# Designing a minibinder against a YfiR family protein

A tyrosine projected from one of the target's helices, with an asparagine next to it and a cluster of phenylalanines close by. This was the site, on a YfiR family protein from Thalassobaculum, that a 69-residue minibinder was designed against. All structures and changes in binding described here were computed rather than measured.

Target sequence: MALASLLATGAVAHPDDDPKAAAVKAAFVYNFAKFATWPARRFLSPSAPVILCVRGDDLEWRALRPLTEKQIGEHPVEVRVLDADMPVDACHIFFSSEFVSGGSLRDALATASRYAVLMVSDMPGFASLGGHIGLVQDHNRLRFQVNLDSVTRTGVKLSSKLLQLAEIVGPASQ

Starting binder: MTEDEILDFLLLSDDPDSLIYKFRILKKNGYDLRERAKEAIRRIKEEGSLSDEEFDEFVKKLEEILESE

Co-folded model of the target and the binder:
């Protein structure tokens, strides 16, 4: 790695991307996975991996990649980078910075409900739009919202310890 | 969420390696971690999961993080 200048050149200076902020988001995602319980059928064995999927730019998957050295209970963490067209059904937890159309989000949420996938995003209004966990930037600090009705439909259960700290949101209307 | 609530959530990890990982991230992001480090040290000692040598290494790593820029 004598010329690892690719990691040093230009990537840190992107106005909308901050490596420190991405690392904090990754820590939140790791904790969401630690405090989630999937239906038993989502694991082939007690030691099968928790599969964390990410779709986004290089900054976000680089922030999440170190989690592959971590465990959740007996489950090792496996990090996968998905192209835009790849299905999320194998994932236990999925992170993306962008769900640019309502149709795309609706399709992803239908898959998530069918296959018990926990959907996380920092897209504005994600949880209010039916996403499961939305990361919200408040000045220089990150917080999160949970759409509990949406999560419940997947069969993924979230710990009361996580829910005590969440802003619980629901659909925009009845 | 208050800053204390954010720190409570992120530092709910129950193992020393995960705590070190998160403390490094939070320190680089400007969080004041002094009181949370004391609490983490107390909790890990009370749990008794580490040998004396492992506990000393855990404390040393945490102190180095707190003193980093």
């Amino acid at each position: 790695m004598a010329l690892a200048s690719l990691l040093a050149t230009g990537a840190v200076a992107h106005p909308d991307d901050d490596p420190k902020a991405a690392a904090v988001k990754a820590a939140f995602v790791y904790n969401f996975a630690k405090f989630a319980t999937w239906p038993a059928r989502r694991f082939l064995s007690p030691s099968a991996p928790v599969i964390l999927c990410v779709r986004g730019d290089d900054l976000e998957w680089r922030a999440l990649r170190p989690l592959t050295e971590k465990q959740i209970g007996e489950h090792p963490v496996e990090v996968r980078v998905l192209d835009a067209d790849m299905p999320v059904d194998a994932c236990h937890i999925f992170f993306s910075s962008e769900f640019v159309s309502g149709g795309s989000l609706r399709d992803a949420l239908a898959t998530a409900s069918r296959y018990a996938v926990l959907m996380v995003s920092d897209m504005p209004g994600f949880a209010s739009l039916g996403g499961h966990i939305g990361l919200v930037q408040d000045h220089n600090r990150l917080r999160f919202q949970v759409n509990l009705d949406s999560v419940t439909r997947t069969g993924v259960k979230l710990s009361s310890k996580l829910l005590q700290l969440a802003e619980i949101v629901g659909p925009a209307s009845q | 969420m208050t800053e204390d609530e954010i720190l409570d959530f992120l530092l709910l990890s129950d193992d020393p390696d995960s705590l070190i990982y998160k403390f490094r991230i939070l320190k680089k992001n400007g969080y004041d971690l002094r009181e949370r480090a004391k609490e983490a040290i107390r909790r890990i000692k009370e749990e008794g999961s580490l040998s004396d040598e492992e506990f000393d290494e855990f404390v040393k790593k945490l102190e180095e993080i707190l003193e980093s820029e």

In the starting model, the binder's first helix lay against target F28, F32, F35, F144, L162 and L165. Its second helix ran past target A23, V24, Y30 and L67, and the connecting loop sat by target K34. Each mutant was made from the best design so far and compared with it.

## 1. S18D

Binder S18, in the second helix, hydrogen-bonded to target Y30. With aspartate there, the complex was predicted to form far more readily, and S18D was carried forward.

D18 kept the hydrogen bond, packed against Y30 and added salt bridges to target K34 and K70, while binder D14 lost its bridge to K34. The gain probably came from placing a short acidic side chain between the lysines without giving up the tyrosine.

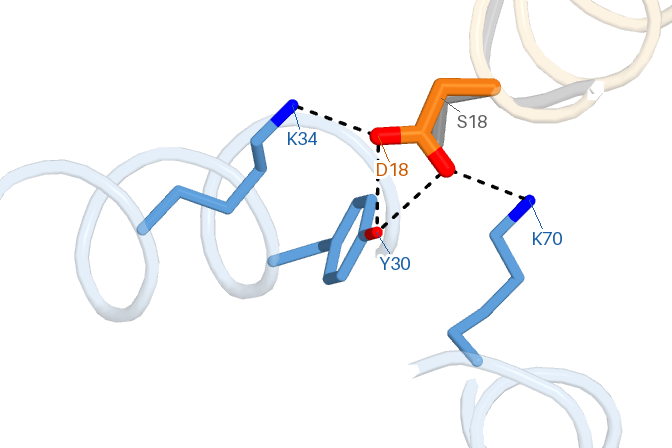
Binder S18D with target Y30, K34 and K70, showing the old side chain in gray, the new one in orange and target residues in blue. Dashes in these pictures mark polar contacts in a single prediction; the discussion ignores those that don't recur across predictions.

## 2. E5Q

Binder E5, in the first helix, rested against target L165. Changing it to glutamine left predicted affinity about level, so the mutation was not kept.

Q5 touched the same leucine. The two side chains have nearly the same shape, and the charge apparently mattered little to this contact.

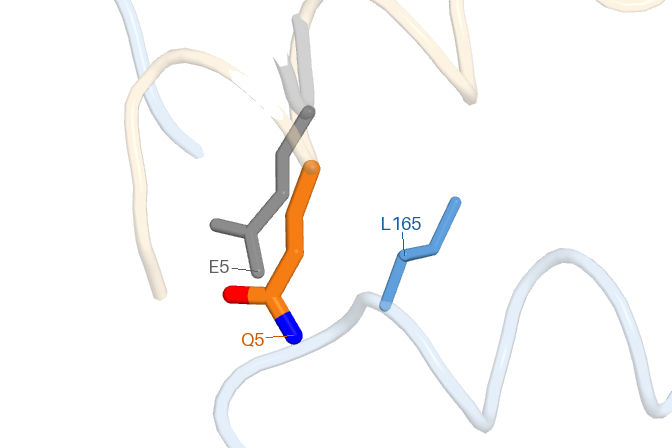
Binder E5Q beside target L165.

## 3. M1V

Binder M1, ahead of the first helix, packed against target R143, F144 and L165. In silico, valine looked like a downgrade and was dropped.

V1 retained only L165, and binder F9 lost its contact with target F28. A short, branched side chain probably could not span the surface that the flexible methionine had covered.

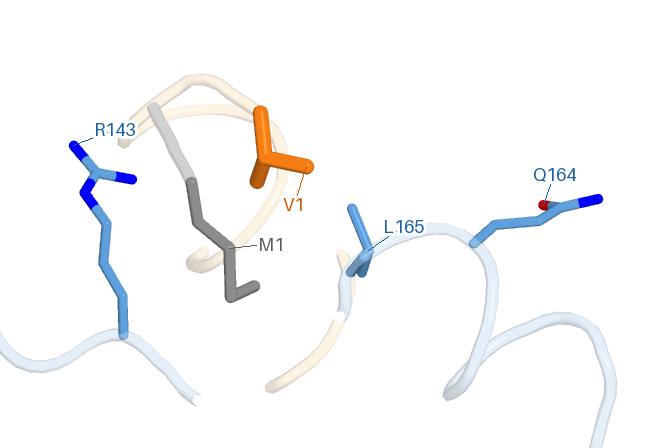
Binder M1V with target R143, Q164 and L165, the old binder laid onto the new pose.

## 4. I6V

Binder I6, in the first helix, leaned on target F28. The valine mutant was predicted to bind about as strongly as the best design so far, and I6 stayed.

V6 still reached F28, suggesting that this hydrophobic contact did not need isoleucine's extra carbon.

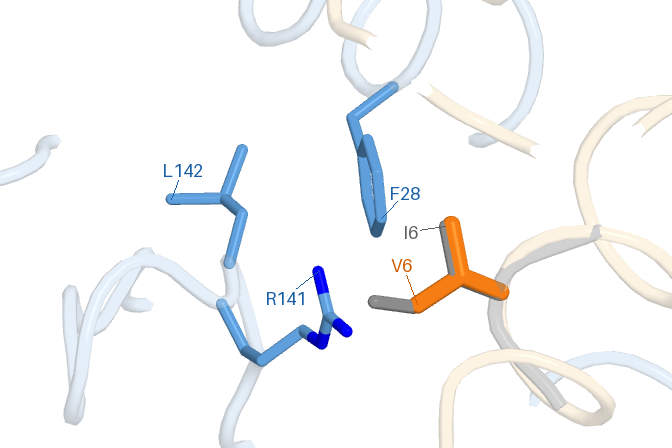
Binder I6V with target F28, R141 and L142.

## 5. F9Y

Binder F9, in the first helix, nestled among target F28, N31, F32, F35, F144, L162 and L165, with a backbone hydrogen bond to N31. With tyrosine in its place, the complex was predicted to form far less readily.

The mutant could not be placed reliably on the target and was discarded. Tyrosine adds only a hydroxyl, but a snug, largely nonpolar pocket may have offered that group neither room nor a hydrogen-bond partner.

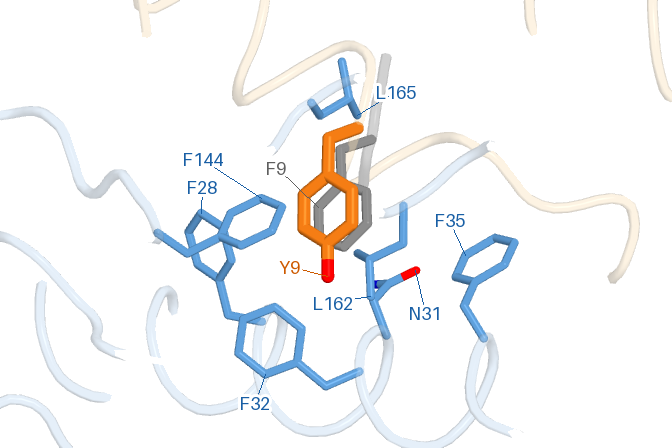
Binder F9Y with target F28, N31, F32, F35, F144, L162 and L165.

## 6. L12I and Y21F

Binder L12, in the first helix, touched target F35 and K161, while Y21, in the second, touched target L67. Together, L12I and Y21F gave a large loss in predicted affinity, and neither was kept.

I12 held F35 but lost K161. F21 contacted target Y30, P66, L67 and K70. Elsewhere, binder M1 came off target L165 and binder K28 off target K20. Altered branching at position 12 or the missing hydroxyl at 21 could have been responsible, but neither was tested alone. The additional contacts at 21 did not translate into a better design.

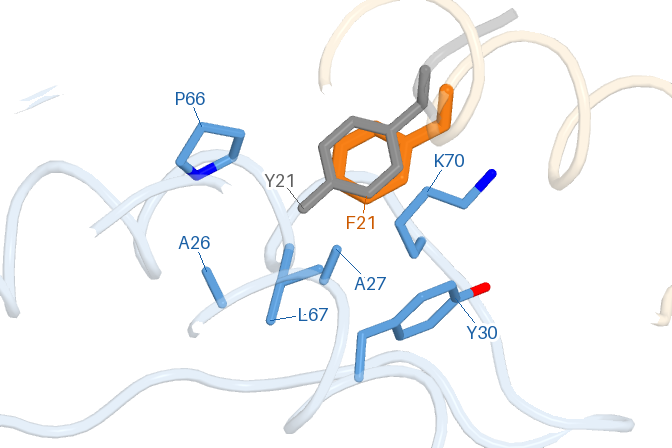
Binder Y21F with target A26, A27, Y30, P66, L67 and K70.

## 7. T2S

Binder T2, near the N-terminus, had no consistent contact with the target. Computationally, serine looked like a wash and was not adopted.

S2 also stayed clear of the target, so removing the methyl group changed no direct interaction.

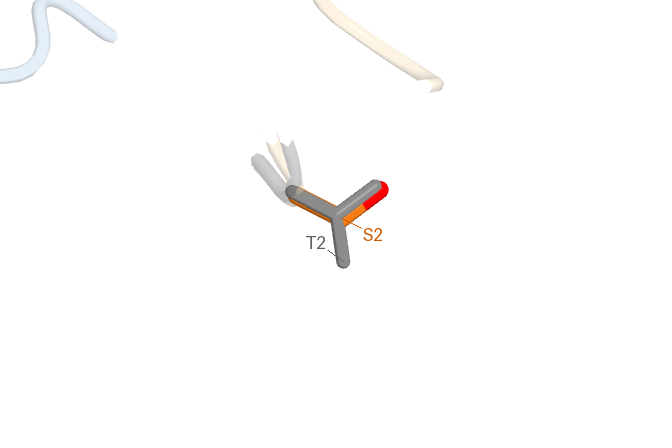
Binder T2S, with no target residue close enough to draw.

## 8. D18R and Y31W

Binder D18 engaged target Y30, K34 and K70, while binder Y31, in the loop after the second helix, lay against target R141. The mutant with D18R and Y31W was predicted to bind far more weakly and was rejected.

No dependable binding pose emerged. Putting a long, positive arginine between two lysines was the obvious suspect, although the bulkier tryptophan may also have contributed.

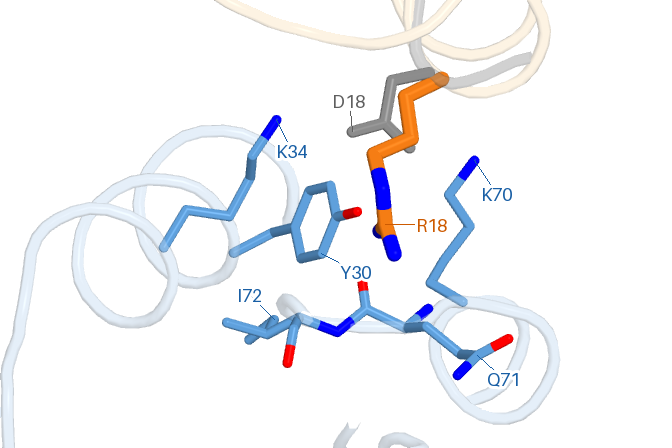
Binder D18R with target Y30, K34, K70, Q71 and I72, the mutant laid onto the earlier design's pose.

## 9. E5M and F9L

Binder E5 touched target L165, and F9 occupied the phenylalanine-lined pocket. With E5M and F9L, the complex was expected to form much less readily, so both were dropped.

The model did not settle on a convincing arrangement. Leucine is hydrophobic but smaller than phenylalanine and lacks its flat ring, so it may have filled the pocket poorly. That would fit a pocket selective for shape as well as polarity, though the effect of E5M could not be separated.

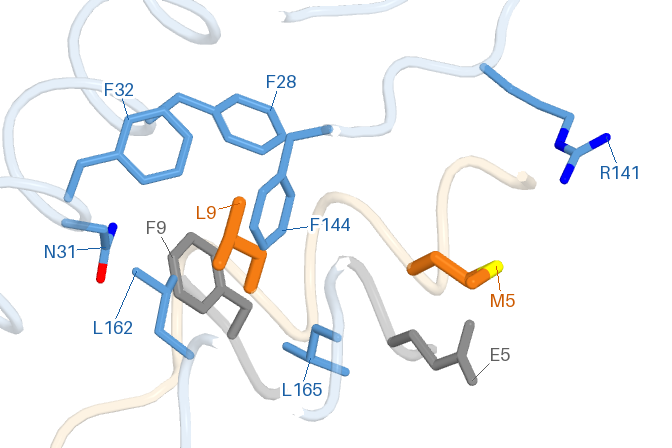
Binder F9L and E5M with target F28, N31, F32, R141, F144, L162 and L165.

## 10. E5Q and K22Y

Binder E5 rested on target L165. Binder K22, in the second helix, packed on target Y30 and hydrogen-bonded to N31, but sat near the like charge of target K34. Combining E5Q with K22Y brought a gain in predicted affinity, and both were carried forward.

Q5 made no lasting contact. Y22 packed against target A27, Y30 and N31 and preserved the hydrogen bond to N31. Binder I6 gained target L142, and binder D14 and D15 formed salt bridges to target K161 and K34, respectively. Binder M1 lost target F144 and L165, and binder K28 lost its packing on target K20.

Since E5Q alone had been neutral on the same background, K22Y was the likelier cause. It plausibly relieved charge repulsion while adding a broad packing surface.

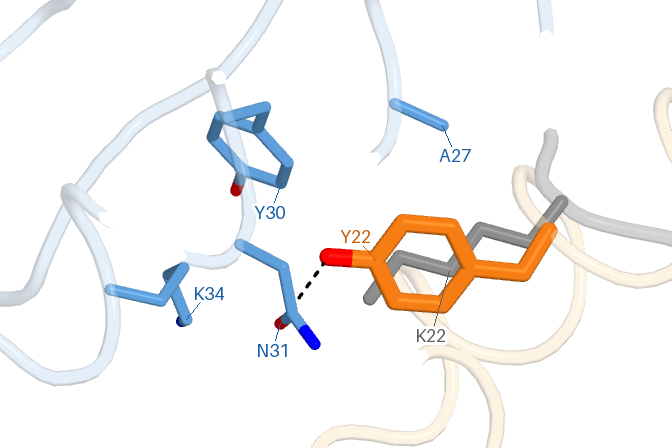
Binder K22Y with target A27, Y30, N31 and K34.

## 11. T2Y and Y22W

Binder T2 only grazed target R141, while Y22 contacted target A27, Y30 and N31. Modelled together, T2Y and Y22W looked like an even trade and were not kept.

The binder shifted on the target. Y2 packed on target R143, and W22 lay against target A26, A27, Y30 and L67 without the N31 hydrogen bond. Binder Q5 gained packing and a hydrogen bond to the backbone of target F144, while binder F9 lost its backbone bond to N31. Binder I6 traded target L142 for A27, which binder L10 lost. The new contacts may simply have offset the old ones.

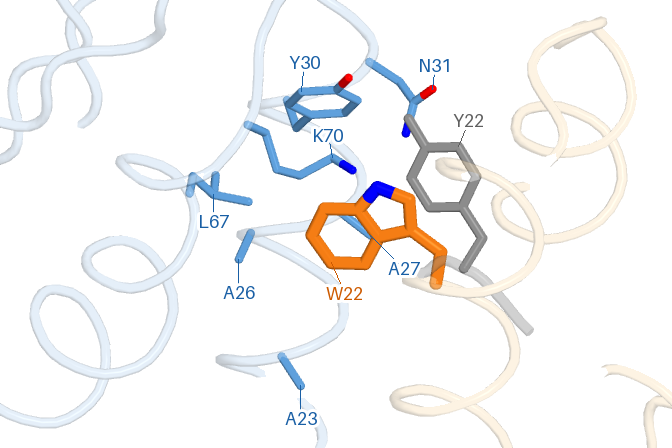
Binder Y22W with target A23, A26, A27, Y30, N31, L67 and K70.

## 12. D18T and K28M

Binder D18 bonded to target Y30 and bridged K34 and K70, whereas binder K28, late in the second helix, only brushed target K20. With D18T and K28M, binding was predicted to be far weaker than for the best design so far, and both were discarded.

The mutant had no trustworthy pose. Threonine cannot form salt bridges, and its branching is unfavorable in helices. Still, uncharged serine had allowed a pose in the starting design, so lost charge may not have been the whole explanation, and K28M could have shared the blame.

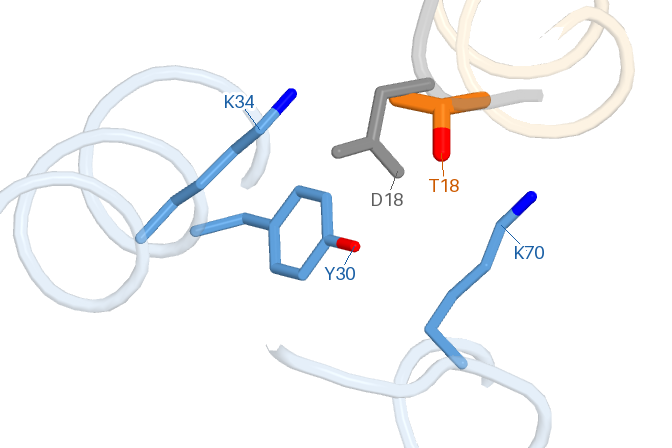
Binder D18T with target Y30, K34 and K70.

## 13. D17N and Y22E

Binder D17, early in the second helix, made marginal contact with target K70, and Y22 lay over target A27, Y30 and N31. After D17N and Y22E, the complex was predicted to form far less readily, so neither stayed.

Its binding geometry was too uncertain to read contacts from. Glutamate may have been a poor substitute for a ring against A27 and Y30, even with target K34 nearby. D17N also removed a negative charge near K70, leaving the cause unresolved.

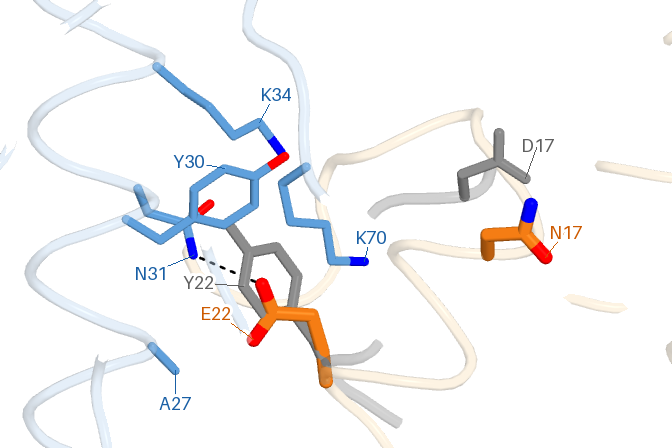
Binder Y22E and D17N with target A27, Y30, N31, K34 and K70.

## 14. T2S

Binder T2 skimmed target R141 in the design that now carried Q5 and Y22. On this background, T2S gave a gain in predicted affinity and was kept.

S2 remained just as peripheral, and the only contact change was that binder N29 stopped packing on target V24. The contacts did not explain the gain. Because the same mutation had been neutral earlier, it was weak evidence for a general serine preference.

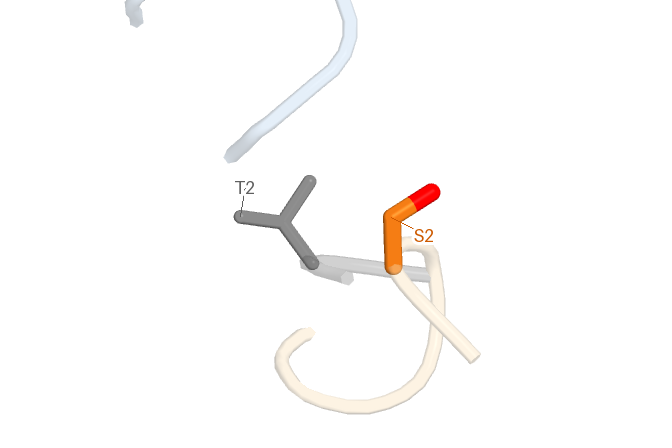
Binder T2S, the old binder laid onto the new pose, with no target residue close enough to draw.

## 15. D8S

Binder D8, in the first helix, had only a glancing contact with target L165. Serine made no real difference in silico, so D8 stayed.

S8 was equally marginal, suggesting that this position contributed little to the interface.

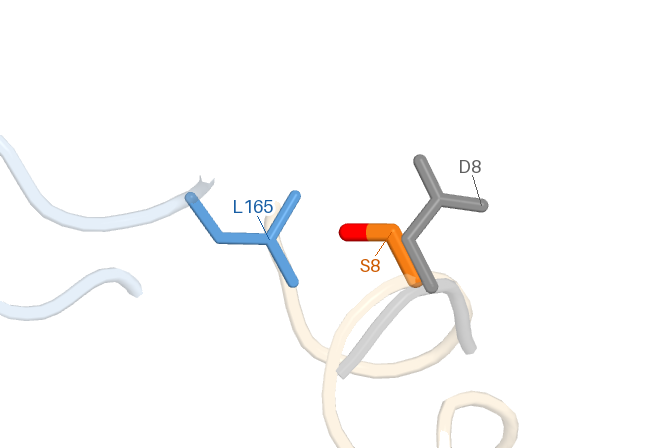
Binder D8S beside target L165.

## 16. F9D and Y22L

Binder F9 filled the hydrophobic pocket, and Y22 packed on target A27, Y30 and N31 and hydrogen-bonded to N31. The mutant with F9D and Y22L was predicted to bind much more weakly and was rejected.

D9 retained packing only on target F28 and L165, plus the backbone bond to N31. L22 touched only A27. Binder I6 lost target V24 and F28, and binder Y21 lost A27. New contacts from binder L10, L12 and Y21 to target N31, L165 and K70, respectively, did not compensate. A charge in the nonpolar pocket and the loss of the ring at 22 were both plausible causes.

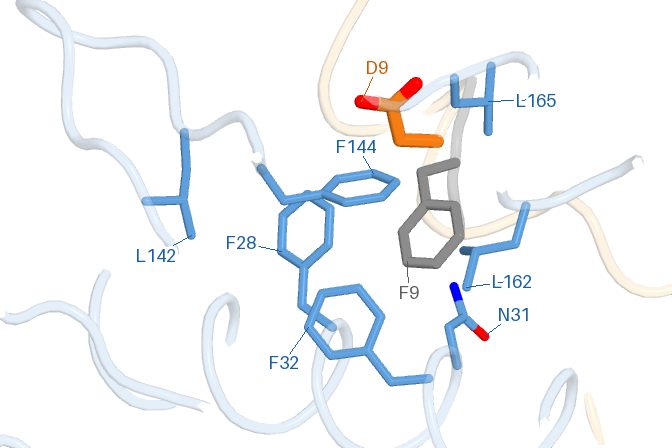
Binder F9D with target F28, N31, F32, L142, F144, L162 and L165.

## What the predictions favored for this target

The best design overall came from mutant 14 and carried T2S, E5Q, S18D and K22Y. Its predicted binding was far better than the starting design's, and its interface was modelled with confidence.

Final binder: MSEDQILDFLLLSDDPDDLIYYFRILKKNGYDLRERAKEAIRRIKEEGSLSDEEFDEFVKKLEEILESE

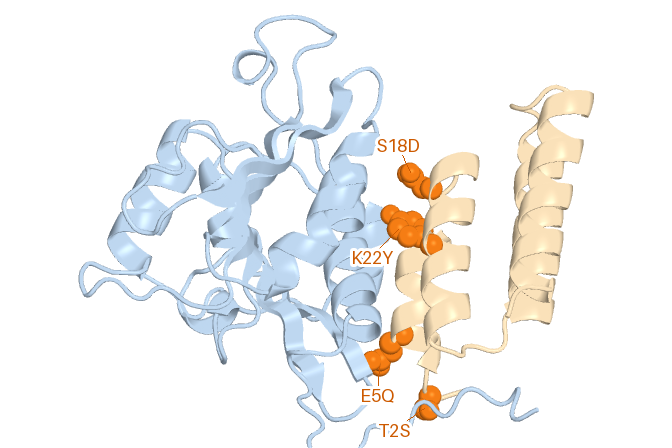
The final complex, with the target in pale blue, the binder in pale orange and side chains that differ from the start as orange spheres.

The predictions favored phenylalanine at binder position 9, in the pocket formed by target F28, F32, F35, F144, L162 and L165. Hydrophobic binder residues I6, L10 and L12 flanked it, with valine tolerated at 6. Binder Y21 and I25 extended the packing to target L67, A23 and V24.

Around target Y30, they favored aspartate at binder position 18, reaching target K34 and K70, and tyrosine at 22, packing on Y30 and hydrogen-bonding to N31. Acidic binder D14 and D15 complemented target K161 and K34. Binder positions 2, 5 and 8 appeared to tolerate conservative changes.

The clearest things to avoid were tyrosine at binder position 9 and, less severely, valine at 1. Leucine or aspartate at 9, arginine or threonine at 18, glutamate or leucine at 22, and L12I with Y21F were also disfavored, though only in double mutants. The safest reading of the models was to keep the pocket's phenylalanine, face the target's lysines with acids, and retain an aromatic ring against target Y30.